# Shaping a nanobody's interface with a GNAT acetyltransferase

The target was a GNAT family N-acetyltransferase from Acidobacteriota.

Target sequence: MDALAYRNFASVPRAVNTFDELETARLRLRMFAPGDAFELSAITRDPKVMRYIGEGRPISAQETAANLDSIINAFRRRGFGRWAVIHKDSGRLIGYCGFSTGIPAAGVELAYMLARSFWGYGLATEAARACLRYGFEELRLSAISAITRPSNRRSRRVMEHLAMKFLCEKVYLSYDCVHYSIDRNDFTRDDSTYILHNSRMHDAPA

Starting nanobody, numbered sequentially rather than by an antibody scheme: QVQLVESGGGLVQAGGSLRLSCAASGSTLSDYDVGWYRQAPGKQRELVAAILDFGSTYYADSVKGRFTLSRDNAKNTVYLQMNSLKPEDTAVYYCNVVNNYSYWGQGTQVTVSS

Co-folded model of the target and the binder:
Amino acid sequence: MDALAYRNFASVPRAVNTFDELETARLRLRMFAPGDAFELSAITRDPKVMRYIGEGRPISAQETAANLDSIINAFRRRGFGRWAVIHKDSGRLIGYCGFSTGIPAAGVELAYMLARSFWGYGLATEAARACLRYGFEELRLSAISAITRPSNRRSRRVMEHLAMKFLCEKVYLSYDCVHYSIDRNDFTRDDSTYILHNSRMHDAPA
Amino acid sequence: QVQLVESGGGLVQAGGSLRLSCAASGSTLSDYDVGWYRQAPGKQRELVAAILDFGSTYYADSVKGRFTLSRDNAKNTVYLQMNSLKPEDTAVYYCNVVNNYSYWGQGTQVTVSS
């Protein structure tokens, strides 16, 4: 049997060009920085937010900082990953949205987490739609997956609003999960605000 | 081409400690959800602990509080620190990417004597 990487661990895609911010009507999706740990830890200590993430329980400030370091390093190495979600009107960091690569059989996976006080306003769908467009148009992905617990109705509703389709059940971390996917050819962009920024180009000396 | 190599197993008395290592070549291990699994004779392989690509951890109830995962990105290695070992922890331990059923290494034997 041939020992090619796609047989064991498929190689993670790598972006050729990196944008440092995606802007929507109400959100800025920017690269994380180490200074975000304090605001992020306020979200990750909420048990309702964390119910369907990892072990399904809140994590410490130290664990949050370690997670943040992992997110930052992966994004810099790959040119994509999880964006910090900033709510424009309040200026607050309210969570993350973007991609993970942890499960090779699932390919590139959409992931999102928002602070509980920002649920119910369509913000997860707004962030995730921008990320799907980025994944298809800039990263040139052929499909994007999302995986969640069956009882996570909020996350499933976001997937359905994004026109993602149920594919199958699978076991993940000893939990029964549902796997959703959307192919590039099924993605339809709309006329909502979507602006890509590369502030490093604008920082060049005069 | 990616290879995972388990090491650090051995014979230890109940209450003792061992640290297992999962070293990778050919890919960056921190891009993946990495799990430690174990298989006792005549039993199915079971997930014991996992460290996700964004750093969160999972532990099976049977090991929670006794086992601790960590990652050393400079060495491209995931560690499983096993404390307060019990005879029930006797098994071959494997590391793998979570949900990657196609390939398994040789594993590393852990034997806990009473």

Every structure and binding outcome here was computed, and none was measured.

## The arginine patch and the loops around it

The first trial combined the binder mutations Asp31Glu and Gly55Ala. In CDR1, Asp31 had formed salt bridges with target Arg77 and Arg78, touched Val12 and made a backbone hydrogen bond to Thr101. Gly55, in CDR2, had only grazed target Asn67 and Ser70. Predicted affinity decreased sharply, so the starting design remained the reference, the best so far. Glu31 kept the salt bridges and hydrogen bond but left target Val12, while Ala55 made only faint contacts. The longer acid may have fitted poorly, or the loop may have needed glycine's flexibility.

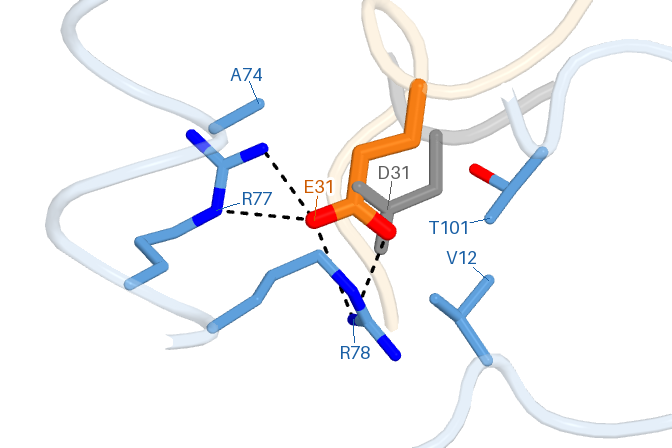
Asp31Glu, with the old side chain in gray, the new in orange, and target residues including Val12, Arg77 and Arg78 in blue. Each close-up shows one of several predicted models, with close polar atoms joined by dashes; the discussion ignores those that don't recur across predictions.

The second trial paired Ser56Met in CDR2 with Asn100Tyr in CDR3. Ser56 had hydrogen-bonded to target Asn67, and Asn100 had rested against target Phe9. The pair was expected to enhance affinity and became the reference. Met56 reached target Met50, Ile53 and Gly54, while Tyr100 lay against target Arg7 and Phe9 and hydrogen-bonded to the Asn8 backbone. Both larger side chains plausibly buried more nonpolar surface, though their contributions could not be separated.

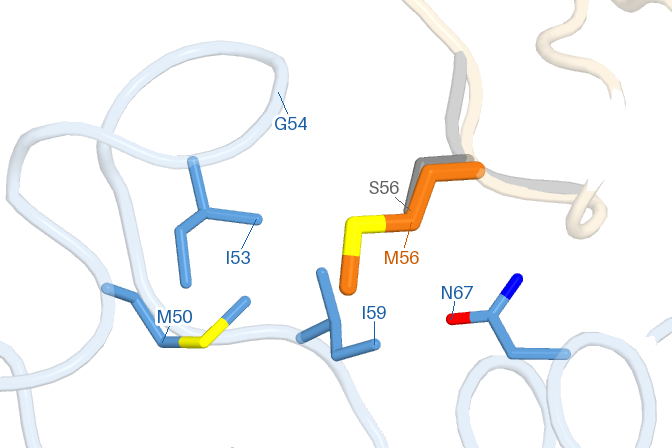
Ser56Met beside target Met50, Ile53, Gly54 and Asn67.

Next came Tyr32Val with Gly55His. The ring of Tyr32 in CDR1 had sat among target Phe9, Val12 and Pro104, whereas Gly55 had scarcely met the target. Predicted affinity fell far below that of the reference. The variant could not be placed reliably, leaving its contacts unknown. Valine may have been too small for this hydrophobic cluster, or histidine may have disturbed CDR2.

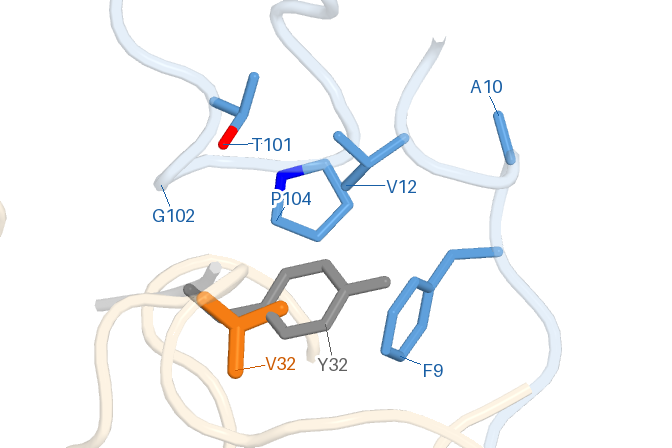
Tyr32Val overlaid on the reference pose, near target Phe9, Val12 and Pro104.

Tyr100Trp was tried alone, replacing the ring that contacted target Arg7, Asn8 and Phe9. Predicted affinity was essentially unchanged, and tyrosine stayed. Trp100 still lay against target Arg7 and Phe9 but lacked the hydrogen bond to Asn8, suggesting that either aromatic ring served and that the bond was dispensable.

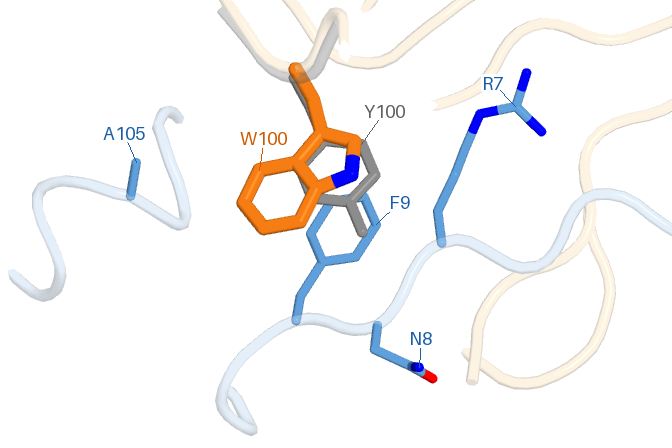
Tyr100Trp with target Arg7, Asn8 and Phe9.

## CDR2 and the target's Gly102 loop

The fifth trial introduced Asp33Tyr and Gly55Asp. Asp33, in CDR1, had shared a backbone-to-backbone hydrogen bond with target Gly102 and also bonded to Tyr172, while Gly55 had brushed target Asn67 and Ser70. These mutations were expected to reduce affinity greatly, and no dependable model of the complex emerged. Tyrosine may have crowded the close approach of the backbones, although the loss of glycine could also have been responsible.

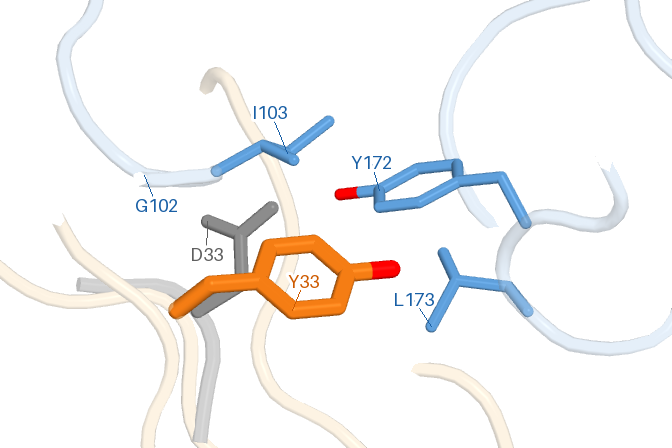
Asp33Tyr overlaid on the reference pose, near target Gly102 and Tyr172.

Leu52Phe and Met56Gln then altered two hydrophobic CDR2 residues. Leu52 had leaned on target Leu173, and Met56 on target Met50, Ile53 and Gly54. A large decrease in predicted affinity followed, and the binder's position became uncertain. A rigid ring might not have fitted where leucine did, and polar glutamine might have suited the nonpolar patch poorly.

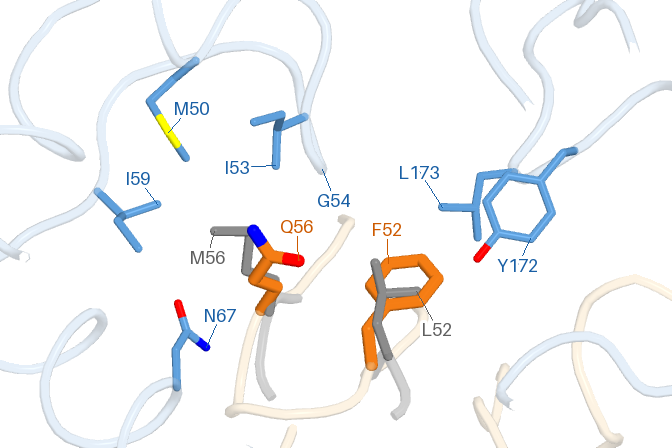
Leu52Phe and Met56Gln overlaid on the reference pose, with target Met50, Ile53 and Leu173.

The seventh trial joined Phe54Trp in CDR2 to Tyr103Met in CDR3. Phe54 had lain against target Arg82, its backbone bonded to Asn67, while Tyr103 had only skimmed target Tyr6 and Arg7. Predicted affinity increased, and both mutations entered the reference. Trp54 spread across target Ile53, Asn67, Ile71, Arg82 and Tyr96, and Met103 met target Ala5 and Arg7. Binder Met56 shifted from target Ile53 to Ile59. The broad indole probably filled its site more fully, but Met103 may have shared the credit.

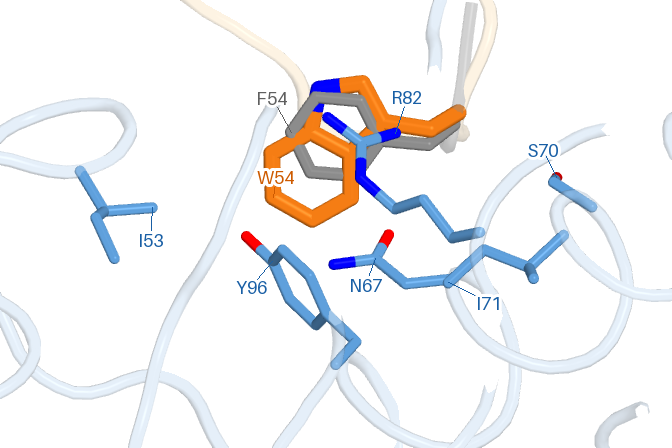
Phe54Trp among target Ile53, Ile71, Arg82 and Tyr96.

Gly55His returned, this time with Met56Leu. Gly55 had still made only glancing contacts, and Met56 had touched target Gly54 and Ile59. The combination was expected to reduce affinity. His55 reached target Ala66, but Leu56 kept only Ile59, and binder Asp53 lost its salt bridge to target Arg78 and its contact with Ser100. The mutations may thus have displaced a neighbor in the same loop.

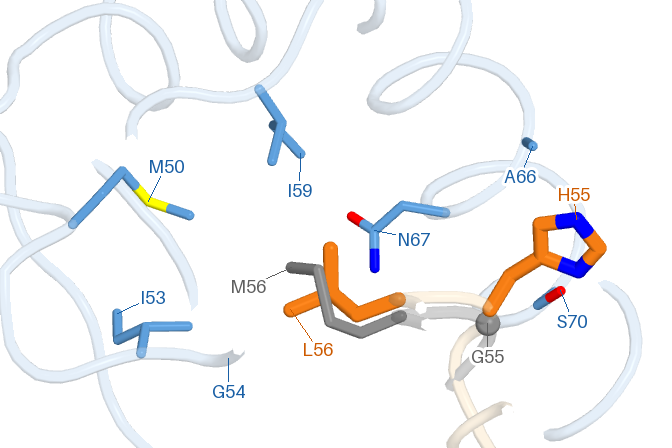
Gly55His and Met56Leu near target Gly54, Ile59 and Ala66.

In the ninth trial, Asp33Thr replaced the partner of target Gly102 and Tyr172, and Met56Gly removed the side chain resting on target Gly54 and Ile59. Predicted affinity held about level, and the reference was retained. Thr33 preserved the backbone bond to target Gly102 but not the bond to Tyr172. Gly56 hardly reached the target, and binder Asp53 and Trp54 both lost contacts. These losses did not explain the even result, though the two mutations may have offset each other.

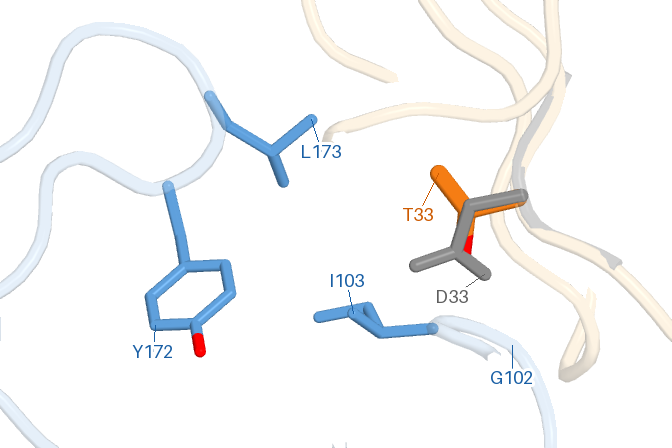
Asp33Thr beside target Gly102, Ile103 and Tyr172.

Asp53Glu and Trp54Leu followed. Asp53 had paired with target Arg78 and nestled against Ser100, Thr101 and Gly102, while Trp54 had covered the site around target Ile71 and Arg82. Predicted affinity dropped steeply. Glu53 retained the salt bridge and hydrogen-bonded to the same loop, but Leu54 lost target Ile53, Asn67 and Tyr96 while gaining Ser70. Binder Thr28 and Ser30 also let go of target Arg77. Reduced coverage by leucine, or a shift forced by the longer acid, could have accounted for the drop.

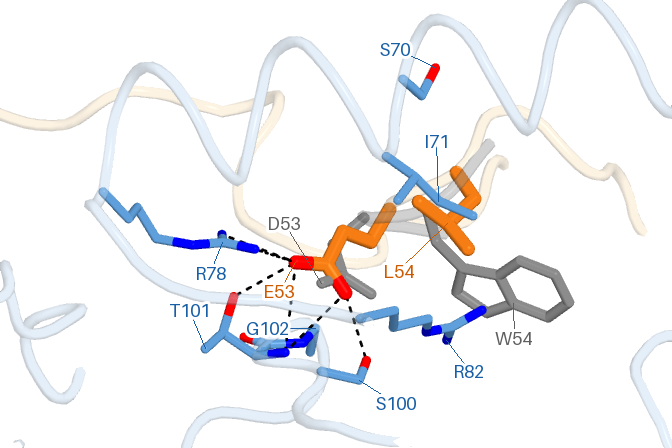
Asp53Glu and Trp54Leu with target Ile71, Arg78, Arg82 and Thr101.

The same positions next received Asp53Phe and Trp54Thr, replacing the acid at target Arg78 and the indole at target Arg82. This pair was expected to reduce affinity severely, and modelling gave no trustworthy arrangement. Phenylalanine could not form a salt bridge and threonine offered little surface, so both may have contributed.

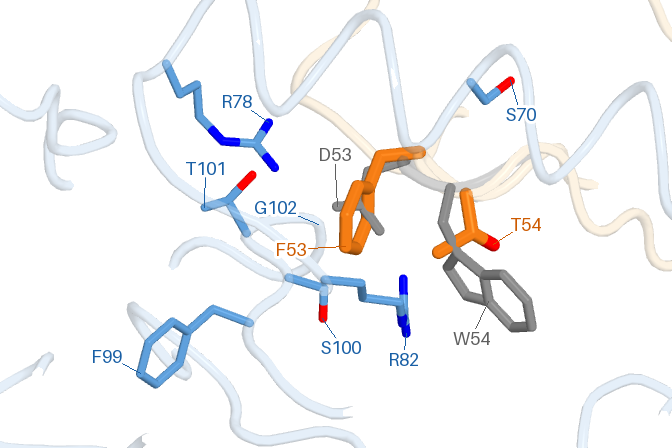
Asp53Phe and Trp54Thr overlaid on the reference pose, near target Arg78, Arg82 and Thr101.

## CDR1 and the surface around target Leu173

The twelfth trial combined Asp31Ser with Tyr100Asp. Asp31 had bridged target Arg77 and Arg78, and Tyr100 had covered target Arg7 and Phe9. Predicted affinity decreased greatly. The binder adopted a different pose, in which Asp100 engaged target Arg77 and Arg78 and Ser31 merely brushed target Ser70 and Asn73. The arginine pair may have drawn in the relocated negative charge at the expense of the original interface.

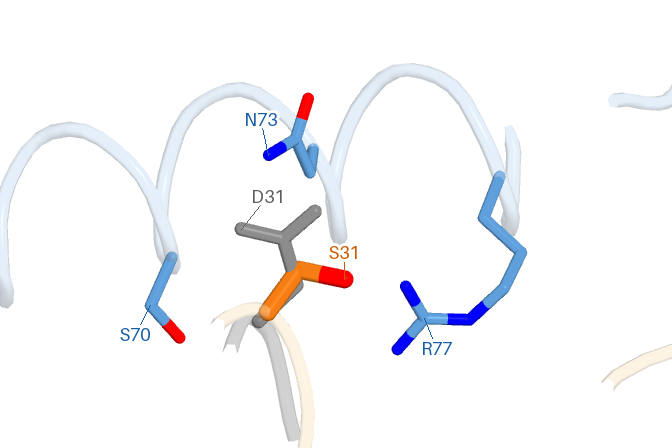
Asp31Ser, with the reference binder overlaid on the variant's pose, near target Ser70, Asn73 and Arg77.

Asp33Thr was then paired with Trp54Asn. Asp33 had bonded to target Gly102 and Tyr172, and Trp54 had stretched between target Ile53, Ile71, Arg82 and Tyr96. The result was a large loss of predicted affinity. Thr33 again kept its backbone bond, while Asn54 contacted only target Ile71 and Arg82. Because threonine had been tolerated in the ninth trial, losing the indole seemed the likelier cause.

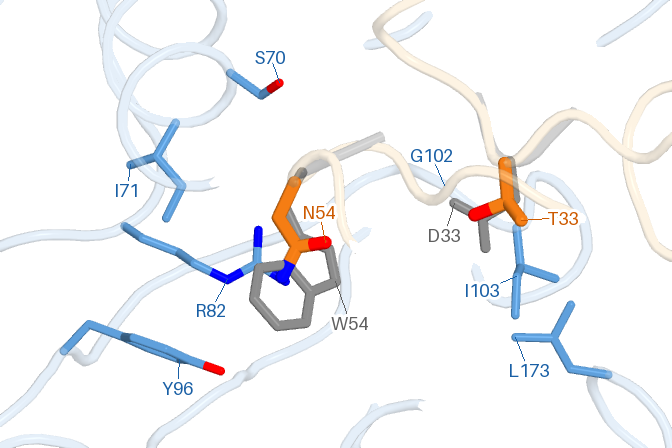
Asp33Thr and Trp54Asn with target Ile71, Arg82, Tyr96 and Gly102.

Ala50Val, on its own, enlarged a CDR2 residue that had lain just within reach of target Leu173. It was expected to reduce affinity strongly. Val50 pressed against that leucine and binder Asn99 gained contact with target Tyr172, so the contacts offered no explanation. The branched side chain might have strained the binder's own packing.

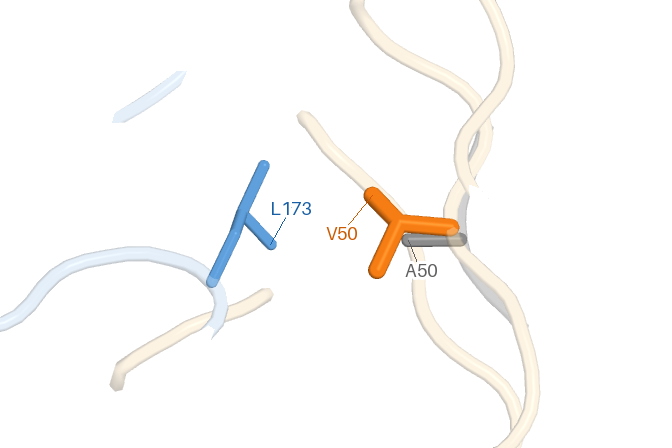
Ala50Val beside target Leu173.

The single mutation Asp31Gln put a neutral amide in place of the acid that had engaged target Arg77 and Arg78. Predicted affinity fell sharply, and the binder had no reliable placement. This trial isolated position 31 as sensitive. Lost charge was a likely reason, although the earlier glutamate variant suggested that length might matter too.

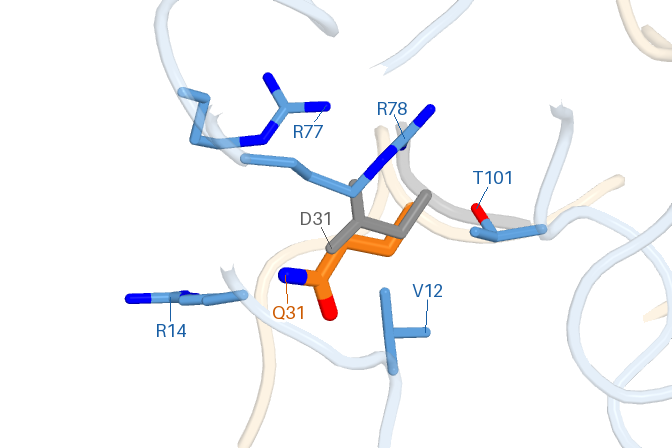
Asp31Gln overlaid on the reference pose, near target Val12, Arg77 and Arg78.

Asp33Gly removed the side chain that had sat against target Gly102 and hydrogen-bonded to Tyr172. The mutation was expected to enhance affinity and was carried into the reference. Gly33 kept the backbone bond to target Gly102. Binder Asp53 engaged target Thr101 more fully and binder Ser30 added a backbone bond to target Arg77, although Trp54 and Val98 lost contact with target Asn67 and Tyr172, respectively. Removing bulk probably let the neighboring loops settle closer, a reading compatible with the threonine and tyrosine variants.

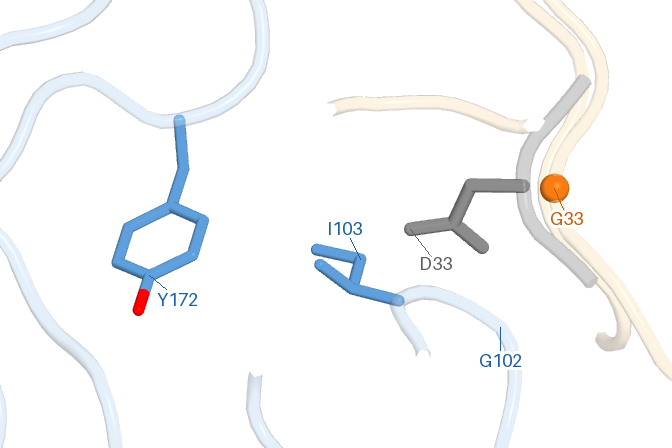
Asp33Gly with target Gly102, Ile103 and Tyr172.

Val98Ile and Tyr101Pro changed CDR3, where Val98 had touched target Ile103 and Leu173 and Tyr101 had made no lasting contact. Predicted affinity decreased, and neither mutation was kept. Ile98 had the same partners and Pro101 still had no steady one, but hydrogen bonds from binder Asn99 to target Leu173 and from binder Asp53 to target Thr101 were lost. Proline's rigidity or isoleucine's extra bulk may have shifted the loop.

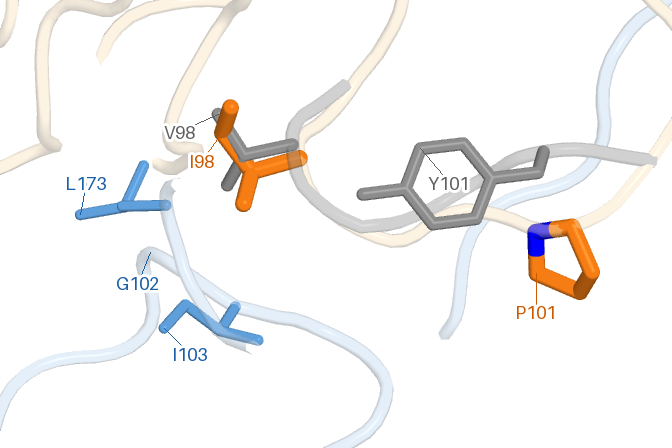
Val98Ile and Tyr101Pro with target Gly102, Ile103 and Leu173.

## The whole interface

The best design came from the sixteenth trial and carried Asp33Gly, Phe54Trp, Ser56Met, Asn100Tyr and Tyr103Met. Its predicted affinity was far higher than that of the starting nanobody, and its interface was modelled with confidence.

Final sequence: QVQLVESGGGLVQAGGSLRLSCAASGSTLSDYGVGWYRQAPGKQRELVAAILDWGMTYYADSVKGRFTLSRDNAKNTVYLQMNSLKPEDTAVYYCNVVNYYSMWGQGTQVTVSS

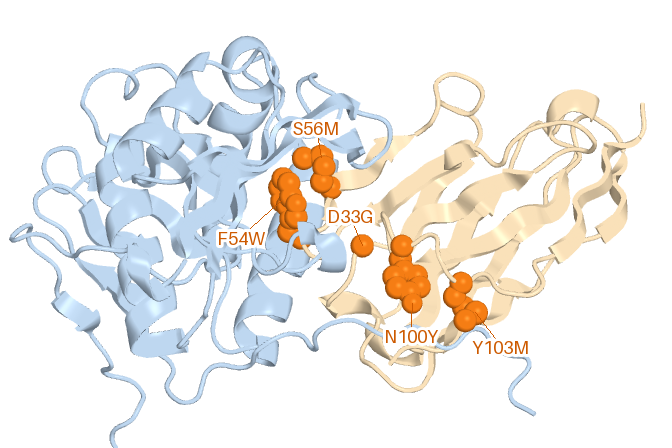
The final complex, with the target in pale blue, the binder in pale orange and the side chains that differ from the start as orange spheres.

The predictions favored a binder with short acids at positions 31 and 53, facing the target's Arg77 and Arg78 patch and bonding to the loop around Thr101. They favored aromatic rings at three sites: Tyr32 against target Phe9, Val12 and Pro104, Trp54 against target Ile71, Arg82 and Tyr96, and tyrosine or tryptophan at 100 against target Arg7 and Phe9. At position 33, where the backbone itself bonded to target Gly102, glycine did best. Leu52 and Val98 supplied aliphatic contact with target Leu173. Methionines at 56 and 103 accompanied predicted gains, though neither was tested alone.

The clearest changes to avoid were glutamine at binder position 31 and valine at 50. Paired mutations also argued, less directly, against replacing Gly55, shrinking the rings at 32 or 54, adding rings at 33, 52 or 53, moving the acid from 31 to 100, and putting proline at 101. Across the interface, the predictions favored added bulk only where there appeared to be room, and small residues where the loops turned or came close to the target.